Biochemist: The target is an aminotransferase class I/classII domain-containing protein from Anaerolineae.

Target sequence: MMKNDIRFVNESHTPSVTREEQRDAIFRAARRHFPHLVTWGSPRGNAALWVILPLEIDAGELLRLSKQEGVTFTPGPVAGDERNTAILHFSHLEPGEIEEGIRRLGGLIVEYMDLVSRINGTSSSHFIGP

Starting minibinder: PIPQEREDMGVVAVTAAAERVERGGTAEEYKPVLVEMLRMIQTASPLNKKILDDLFRKYFHLHRKQGRAEAAAQ

Folding the sequences together gives this model.
């Protein structure tokens, strides 16, 4: 009935699943579902995946779109005018939830990047005004 | 016509296009409409930017839903 939301948001409690199992799941899912132009990794070795999107992709807008498909994450820190990073906290999630959440997010990223890439490829000739 | 009236007519036009696609368009047919919304958002007045943002989020969701339905039908 109710759709299971997958929240990659920092939680104070940890489940019984090992960090190694969770990390293996998110790396495998990201490798499978994230497009090549997206950089990701866990530089601190904690239960957080850092995601770097192409510069033109606003992580805040991506979050609003992602919530409509039941996935929440933390937009990364803003560096100057760059708003293209995200932080996926996963210490509280089961591997299956991680895999499904990344699948949803990856598909959404692919589609959104495709649309954004088309903005500069078309003139306004389709809307010749009166 | 003043620039604001031209922008307002643009919003009316893209809304109508979105409604037409919703009534039977393919997932691929959503894309030109969504791209136009994104393009308009770059230069829109604050009020129209809010309207276009809301439209984009709604129709992007419907576009994704339509794409999943097409995949399931194959």
């Amino acid at each position: 009935m109710m759709k299971n939301d997958i929240r990659f948001v920092n939680e104070s409690h940890t489940p019984s699943v090992t960090r190694e199992e969770q990390r293996d799941a998110i790396f495998r899912a990201a490798r499978r579902h994230f497009p090549h132009l997206v950089t990701w990794g866990s530089p601190r070795g904690n239960a957080a995946l850092w995601v770097i999107l192409p510069l033109e992709i606003d992580a805040g807008e991506l979050l609003r779109l992602s919530k409509q498909e039941g996935v929440t994450f933390t937009p990364g820190p803003v560096a100057g005018d760059e708003r293209n990073t995200a932080i996926l906290h996963f210490s509280h999630l089961e591997p299956g939830e991680i895999e499904e959440g990344i699948r949803r997010l990856g598909g959404l990223i692919v589609e959104y990047m495709d649309l954004v890439s088309r903005i500069n490829g078309t003139s306004s000739s389709h809307f010749i005004g009166p | 016509p003043i620039p604001q009236e031209r922008e307002d007519m643009g919003v009316v036009a893209v809304t109508a296009a979105a409604e037409r696609v919703e009534r039977g368009g393919t997932a691929e047919e959503y894309k030109p409409v969504l791209v136009e919304m994104l393009r308009m958002i770059q230069t829109a007045s604050p009020l129209n930017k809010k309207i276009l943002d809301d439209l984009f989020r709604k129709y992007f969701h419907l576009h994704r839903k339509q794409g999943r339905a097409e995949a399931a039908a194959q």

Structural biologist: Every structure and every effect on binding discussed here comes from computation rather than measurement.

Biochemist: What happens with serine in place of the binder's Arg39?

Structural biologist: The replacement is predicted to impair binding. Arg39, on helix 2, only grazes the target's Arg118, Ile119 and Ser124, and serine grazes Ile119 alone. The binder's Arg64 also stops packing against the target's Gly107 and Glu111, so the cost may be partly indirect.

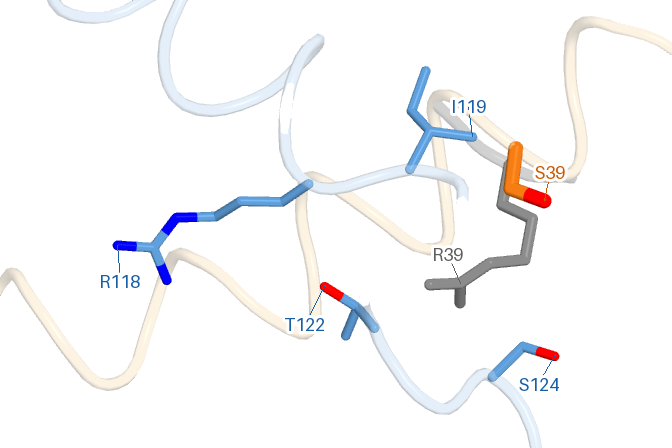
Serine (orange) in place of Arg39 (gray), with the target's Arg118, Ile119, Thr122 and Ser124 (blue). The close-ups each come from a single predicted structure, whose polar contacts are dashed; the description keeps to bonds found in a majority of the models.

Biochemist: And tyrosine in place of Arg39?

Structural biologist: Predicted affinity falls sharply. Tyrosine packs against the target's His126 and hydrogen-bonds to it, but these new contacts do not explain the loss.

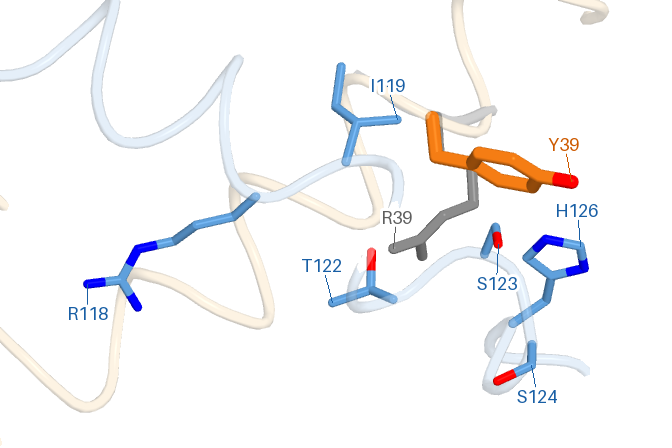
Tyrosine in place of Arg39, with target residues including Arg118, Ile119 and His126.

Biochemist: What about isoleucine in place of the binder's Glu28?

Structural biologist: This variant is a much poorer predicted binder. Glu28, on helix 2, forms a salt bridge with the target's Arg118, whereas uncharged isoleucine finds no lasting partner. The binder's Arg39 settles against the target's Ile119, but its Arg64 loses packing on the target's Gly107 and Glu111.

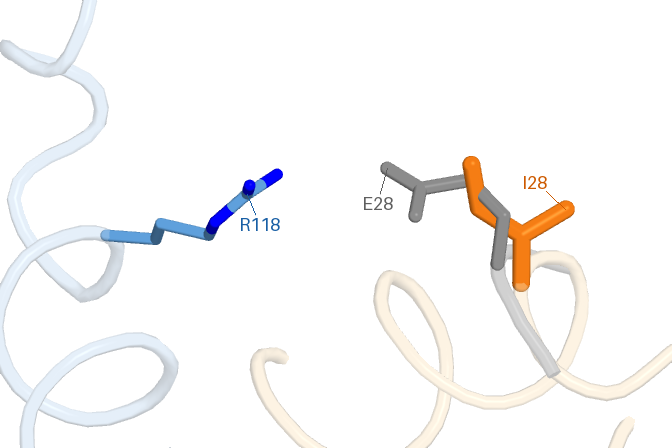
Isoleucine in place of Glu28, with the target's Arg118.

Biochemist: On helix 3, how does leucine in place of the binder's Phe56 fare?

Structural biologist: It is computed to be highly unfavorable. Phe56 rests against the target's Leu65, Tyr112 and Leu115, a hydrophobic patch well suited to a broad ring. With leucine, the binder cannot be placed reliably, which suggests that hydrophobicity alone is insufficient.

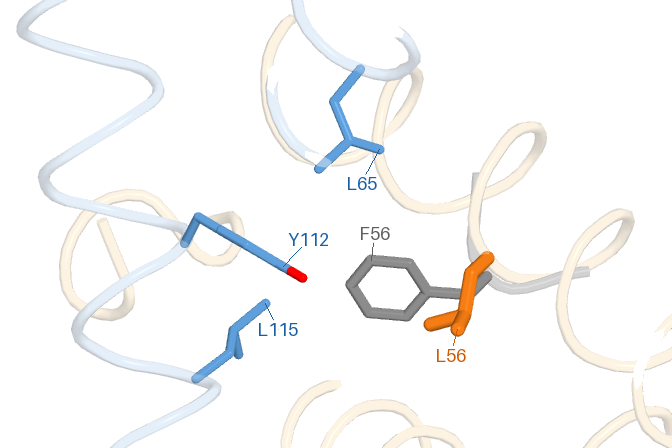
Leucine in place of Phe56, overlaid on the parent's pose, with the target's Leu65, Tyr112 and Leu115.

Biochemist: And leucine in place of the binder's Glu28?

Structural biologist: Predicted affinity falls, though less than with isoleucine. Again the salt bridge to the target's Arg118 disappears, and the binder's Arg39 packs against the target's Ile119. The lost charge pair may cost both variants, with isoleucine perhaps paying extra because its branching near the backbone suits a helix less well.

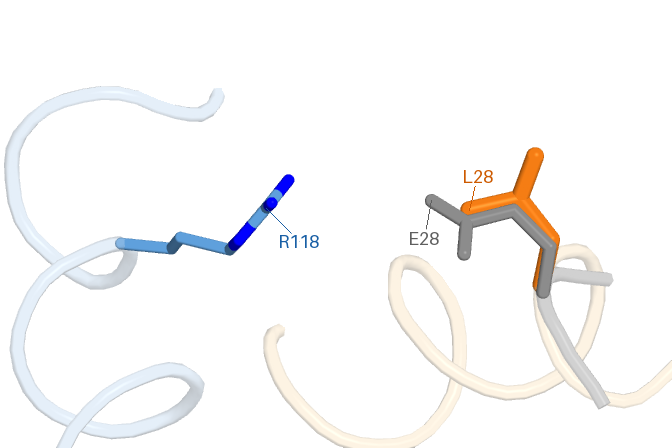
Leucine in place of Glu28, with the target's Arg118.

Biochemist: What does phenylalanine in place of the binder's Leu38 do?

Structural biologist: It is predicted to impair binding severely. Leu38, on helix 2, nestles against the target's Leu115, Val116 and Ile119. The variant has no dependable bound arrangement, so I can only infer that the ring is too bulky for this aliphatic surface.

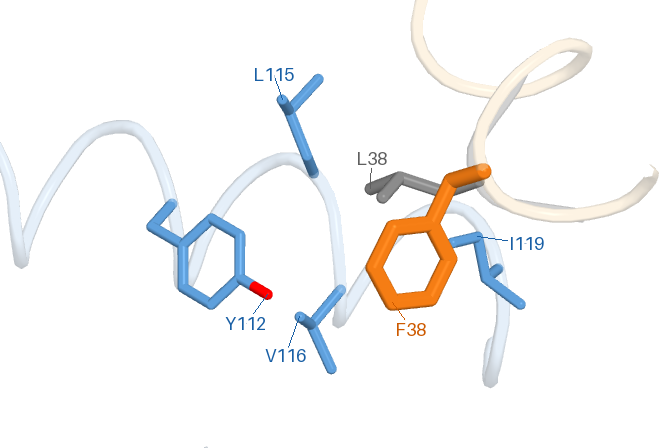
Phenylalanine in place of Leu38, with the target's Tyr112, Leu115, Val116 and Ile119.

Biochemist: One turn away, what about valine in place of the binder's Leu34?

Structural biologist: Predicted affinity drops steeply. Leu34 makes a hydrophobic contact with the target's Leu115, and with valine the position of the whole binder becomes uncertain. Valine is shorter and branches closer to the backbone, and either difference could matter.

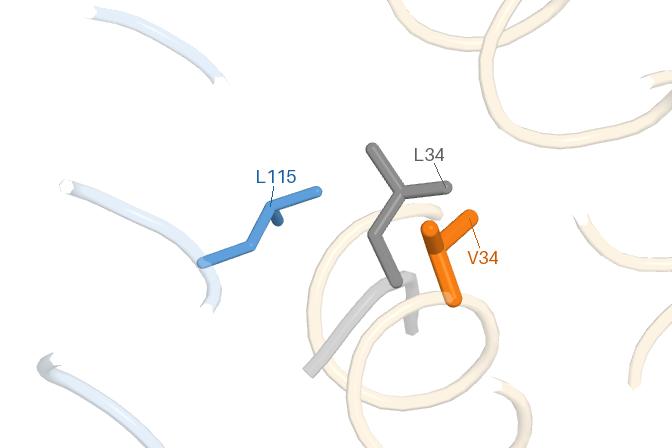
Valine in place of Leu34, with the target's Leu115.

Biochemist: How about tryptophan in place of the binder's Glu36?

Structural biologist: That is computed to be unfavorable. Glu36, on helix 2, has no persistent contact with the target. Tryptophan reaches the target's Phe127, and the binder's Arg39 gains packing on the target's Ile119, so the contacts leave the decline unexplained.

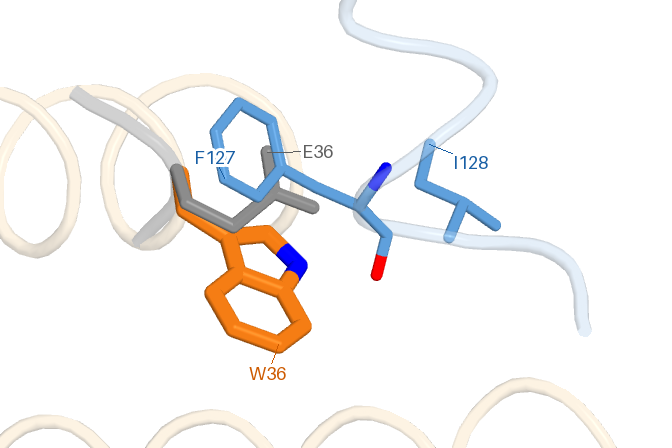
Tryptophan in place of Glu36, with the target's Phe127 and Ile128.

Biochemist: What comes of histidine in place of the binder's Phe56?

Structural biologist: The variant is a poorer predicted binder. Histidine keeps contact with the target's Leu65 and Tyr112 but loses Leu115, while the binder's Leu38 trades the target's Val116 for Tyr112. Since histidine fares less badly than leucine, a flat ring seems useful, although this smaller, more polar one covers less of the patch.

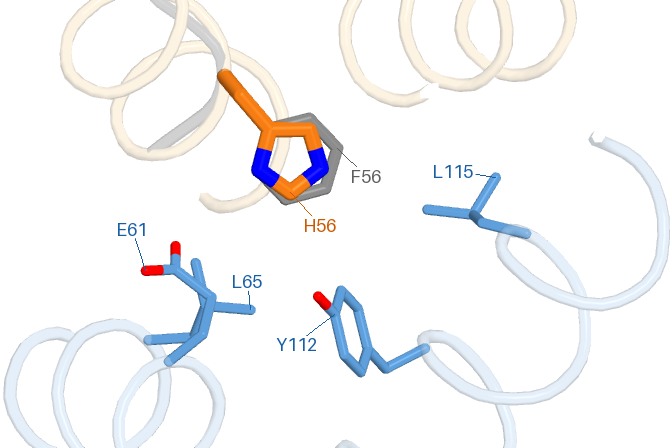
Histidine in place of Phe56, with the target's Glu61, Leu65, Tyr112 and Leu115.

Biochemist: And leucine in place of the binder's Arg39?

Structural biologist: Predicted affinity declines. Leucine packs against the target's Ile119, which arginine only brushes, and the binder's Lys31 gains packing on the target's Arg118. However, the binder's Leu38 loses the target's Val116. With serine, tyrosine and leucine all falling short, arginine's charge or flexibility may matter at this edge.

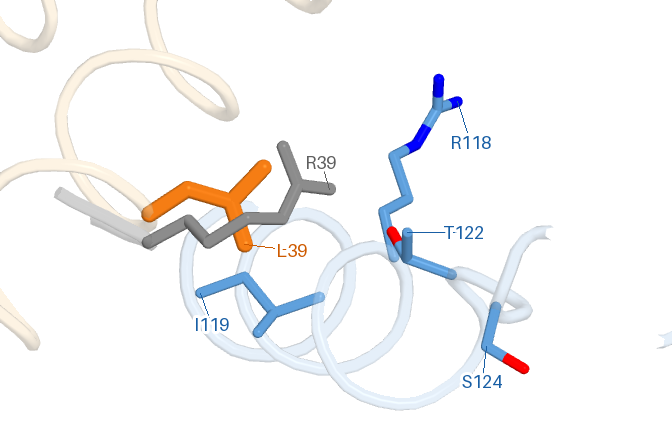
Leucine in place of Arg39, with the target's Arg118, Ile119, Thr122 and Ser124.

Biochemist: What about isoleucine in place of the binder's Leu34?

Structural biologist: The replacement is computed to be strongly unfavorable. No reliable complex emerges, so the contact with the target's Leu115 cannot be followed. Isoleucine matches leucine in size, which points to shape or helix preference as the problem it shares with valine.

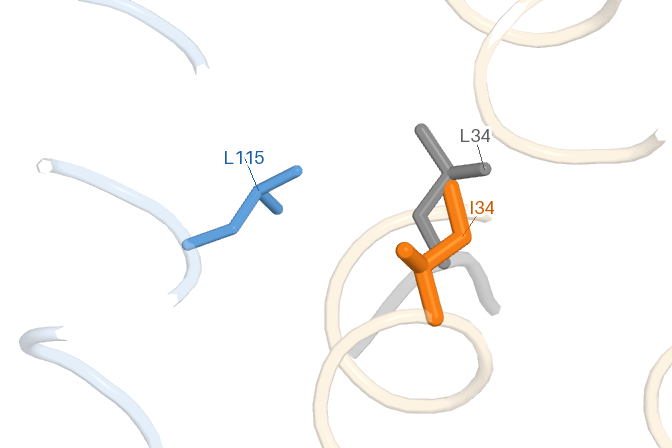
Isoleucine in place of Leu34, with the target's Leu115.

Biochemist: How does glutamate in place of the binder's Phe56 fare?

Structural biologist: It gives a far poorer predicted binder, with no trustworthy placement on the target. Glutamate lacks the ring and would presumably bury a charge against the target's Leu65, Tyr112 and Leu115, with little to repay the loss of surrounding water.

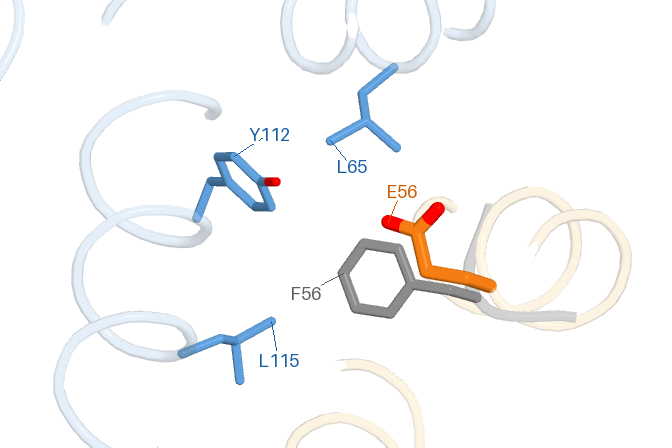
Glutamate in place of Phe56, overlaid on the parent's pose, with the target's Leu65, Tyr112 and Leu115.

Biochemist: What happens with lysine in place of the binder's Ile51?

Structural biologist: It is predicted to improve binding, and this variant becomes the parent sequence. Neither residue at this helix 3 position touches the target steadily, but the binder's Arg39 gains a hydrogen bond to the backbone of the target's Thr122. The benefit is presumably indirect, perhaps because lysine suits a helix or solvent exposure better.

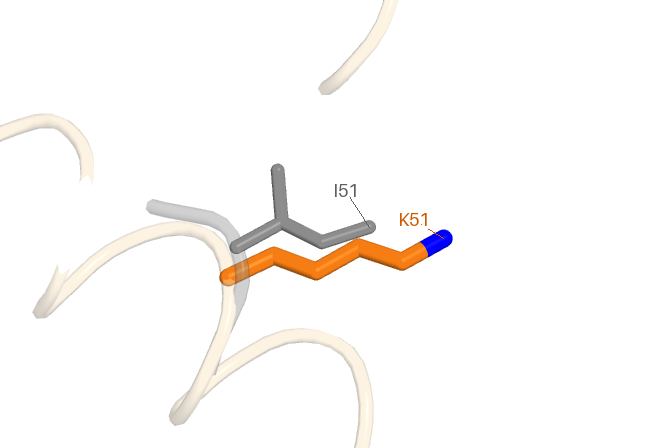
Lysine in place of Ile51, with no target residue near enough to be drawn.

Biochemist: With Lys51 retained, what about serine in place of the binder's His61?

Structural biologist: Predicted affinity is essentially unchanged, so histidine stays. Both residues, on helix 3, only skim the target's Gln68, which may explain the tolerance. The hydrogen bond from the binder's Arg39 to the target's Thr122 disappears without evident cost.

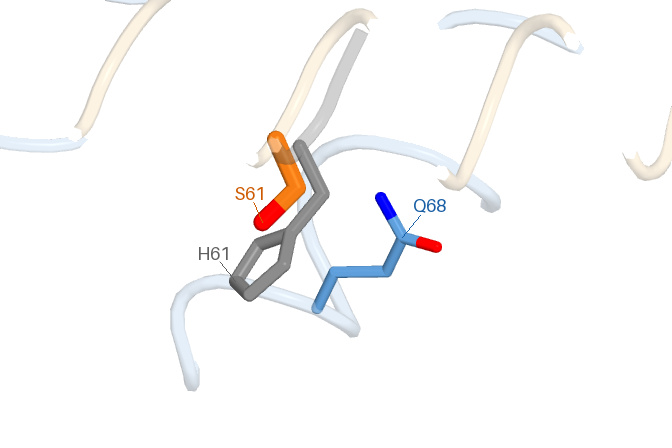
Serine in place of His61, with the target's Gln68.

Biochemist: And tyrosine in place of the binder's Asp53?

Structural biologist: That is computed to be about neutral, and it is not kept. Asp53, on helix 3, sits near the like-charged Glu61 of the target, and tyrosine packs against that residue instead. The binder's Arg68 gains a salt bridge to the target's Glu69, and its Leu38 reaches the target's Tyr112. Meanwhile, the binder's Arg39 and Arg64 lose contacts with the target's Thr122 and Glu111, respectively, so gains and losses may cancel.

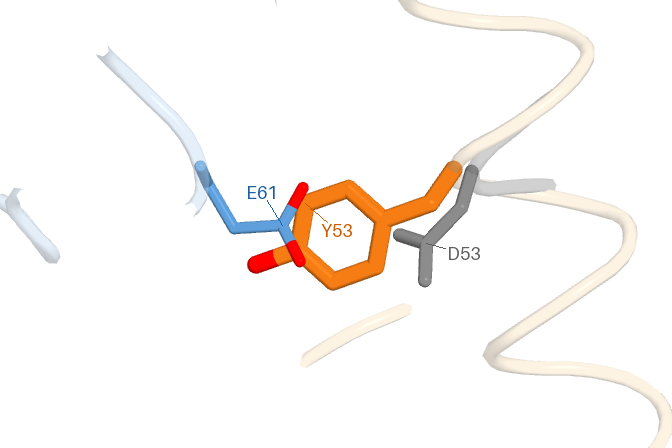
Tyrosine in place of Asp53, with the target's Glu61.

Biochemist: What about lysine in place of Asp53?

Structural biologist: Predicted affinity rises, and Lys53 joins Lys51 in the parent sequence. Lysine makes no steady target contact, but it removes the like-charge pairing with the target's Glu61. The binder's Arg68 again pairs with the target's Glu69, while its Glu28 and Arg39 lose their links to the target's Arg118 and Thr122. Tyrosine also removes the acid, so lysine's advantage may come from longer-range attraction to this acidic region.

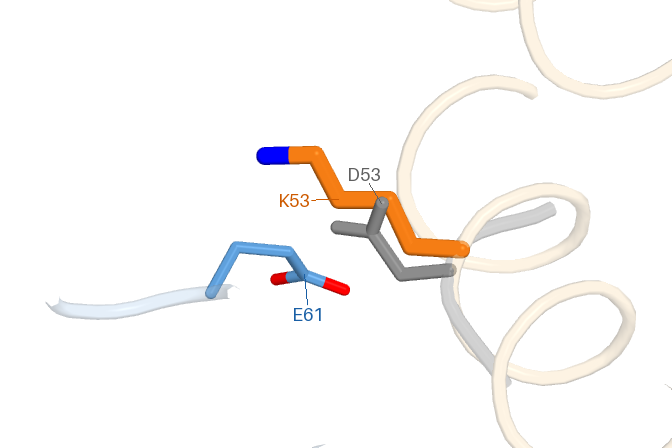
Lysine in place of Asp53, with the target's Glu61.

Biochemist: What does tyrosine in place of the binder's Lys31 do?

Structural biologist: It is predicted to impair binding greatly. Lys31, on helix 2, forms a salt bridge with the target's Asp114 and packs on Leu115, although it lies near the positive Arg118. Tyrosine packs on Leu115 and Arg118 but gives up the salt bridge, a likely cost. The binder's His63 and Arg64 also lose hydrogen bonds to the target's Glu111 and Gly107, respectively, though that arginine gains a salt bridge to Glu111.

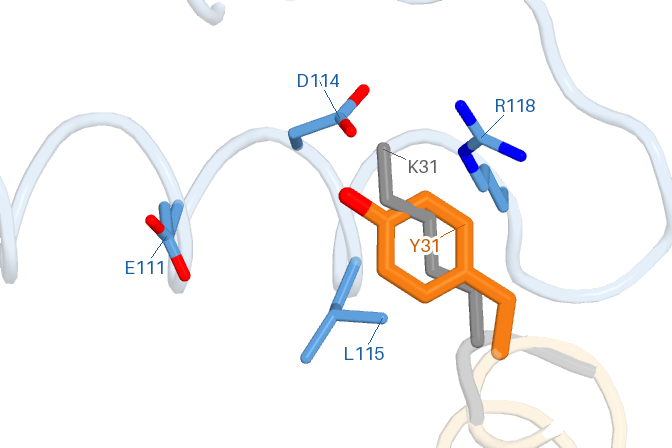
Tyrosine in place of Lys31, with the target's Glu111, Asp114, Leu115 and Arg118.

Biochemist: And glutamate in place of the binder's Leu34?

Structural biologist: Predicted affinity falls a long way, and the binder's placement is again unreliable. Glutamate generally suits helices, but it would put a charge against the target's hydrophobic Leu115. Taken with valine and isoleucine, this suggests that both leucine's shape and its nonpolar character matter.

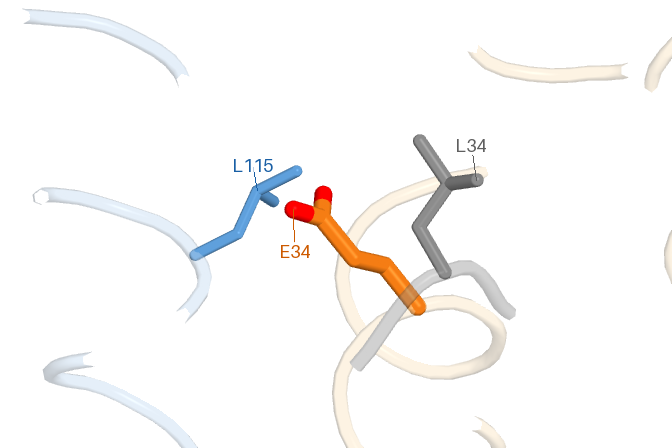
Glutamate in place of Leu34, overlaid on the parent's pose, with the target's Leu115.

Biochemist: How about glutamine in place of the binder's Arg64?

Structural biologist: The result is a much poorer predicted binder, without a convincing bound structure. This helix 3 arginine forms a salt bridge with the target's Glu69, hydrogen-bonds to the backbone of Gly107, and packs along Leu108 and Glu111. Glutamine, shorter and neutral, probably cannot fill all those roles.

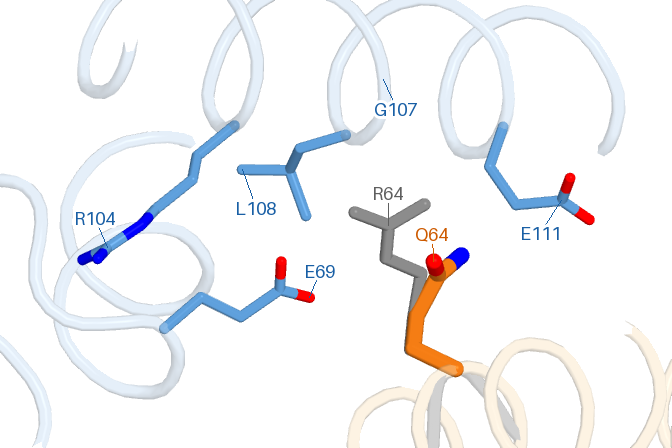
Glutamine in place of Arg64, overlaid on the parent's pose, with the target's Glu69, Arg104, Gly107, Leu108 and Glu111.

Biochemist: Which design comes out best overall?

Structural biologist: The one with lysine in place of both Ile51 and Asp53. It is a far better predicted binder than the starting design, and its interface is modelled with confidence.

Final sequence: PIPQEREDMGVVAVTAAAERVERGGTAEEYKPVLVEMLRMIQTASPLNKKKLKDLFRKYFHLHRKQGRAEAAAQ

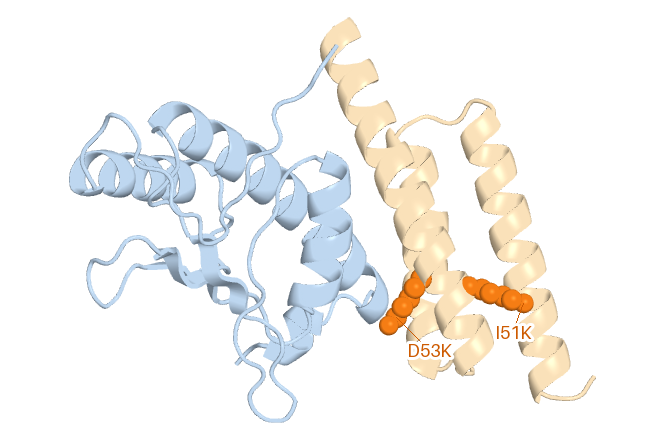
The final complex, with the target pale blue, the binder pale orange and the changed side chains as orange spheres.

Biochemist: So what does this target want from a binder?

Structural biologist: The predictions favor a closely fitted hydrophobic center on the target's helices, around Leu65, Tyr112 and Leu115. The binder supplies leucine at 34 and 38 and phenylalanine at 56. Its Val35 and Phe60 pack there too, though neither is varied.

Around that center, they favor positive side chains facing the target's acids: the binder's Lys31 with Asp114, Arg57 with Glu61, and Arg64 and Arg68 with Glu69. Of these, only Lys31 and Arg64 are tested. Lysine is also favored at binder positions 51 and 53, without steady contact. Arginine at 39 and glutamate at 28 beat the alternatives tried, although the final model lacks Glu28's salt bridge.

The predictions argue against reshaping the central side chains or putting charge among them, against trading salt bridges for neutral side chains, and against adding large rings at binder positions 36 and 39 merely to gain contact.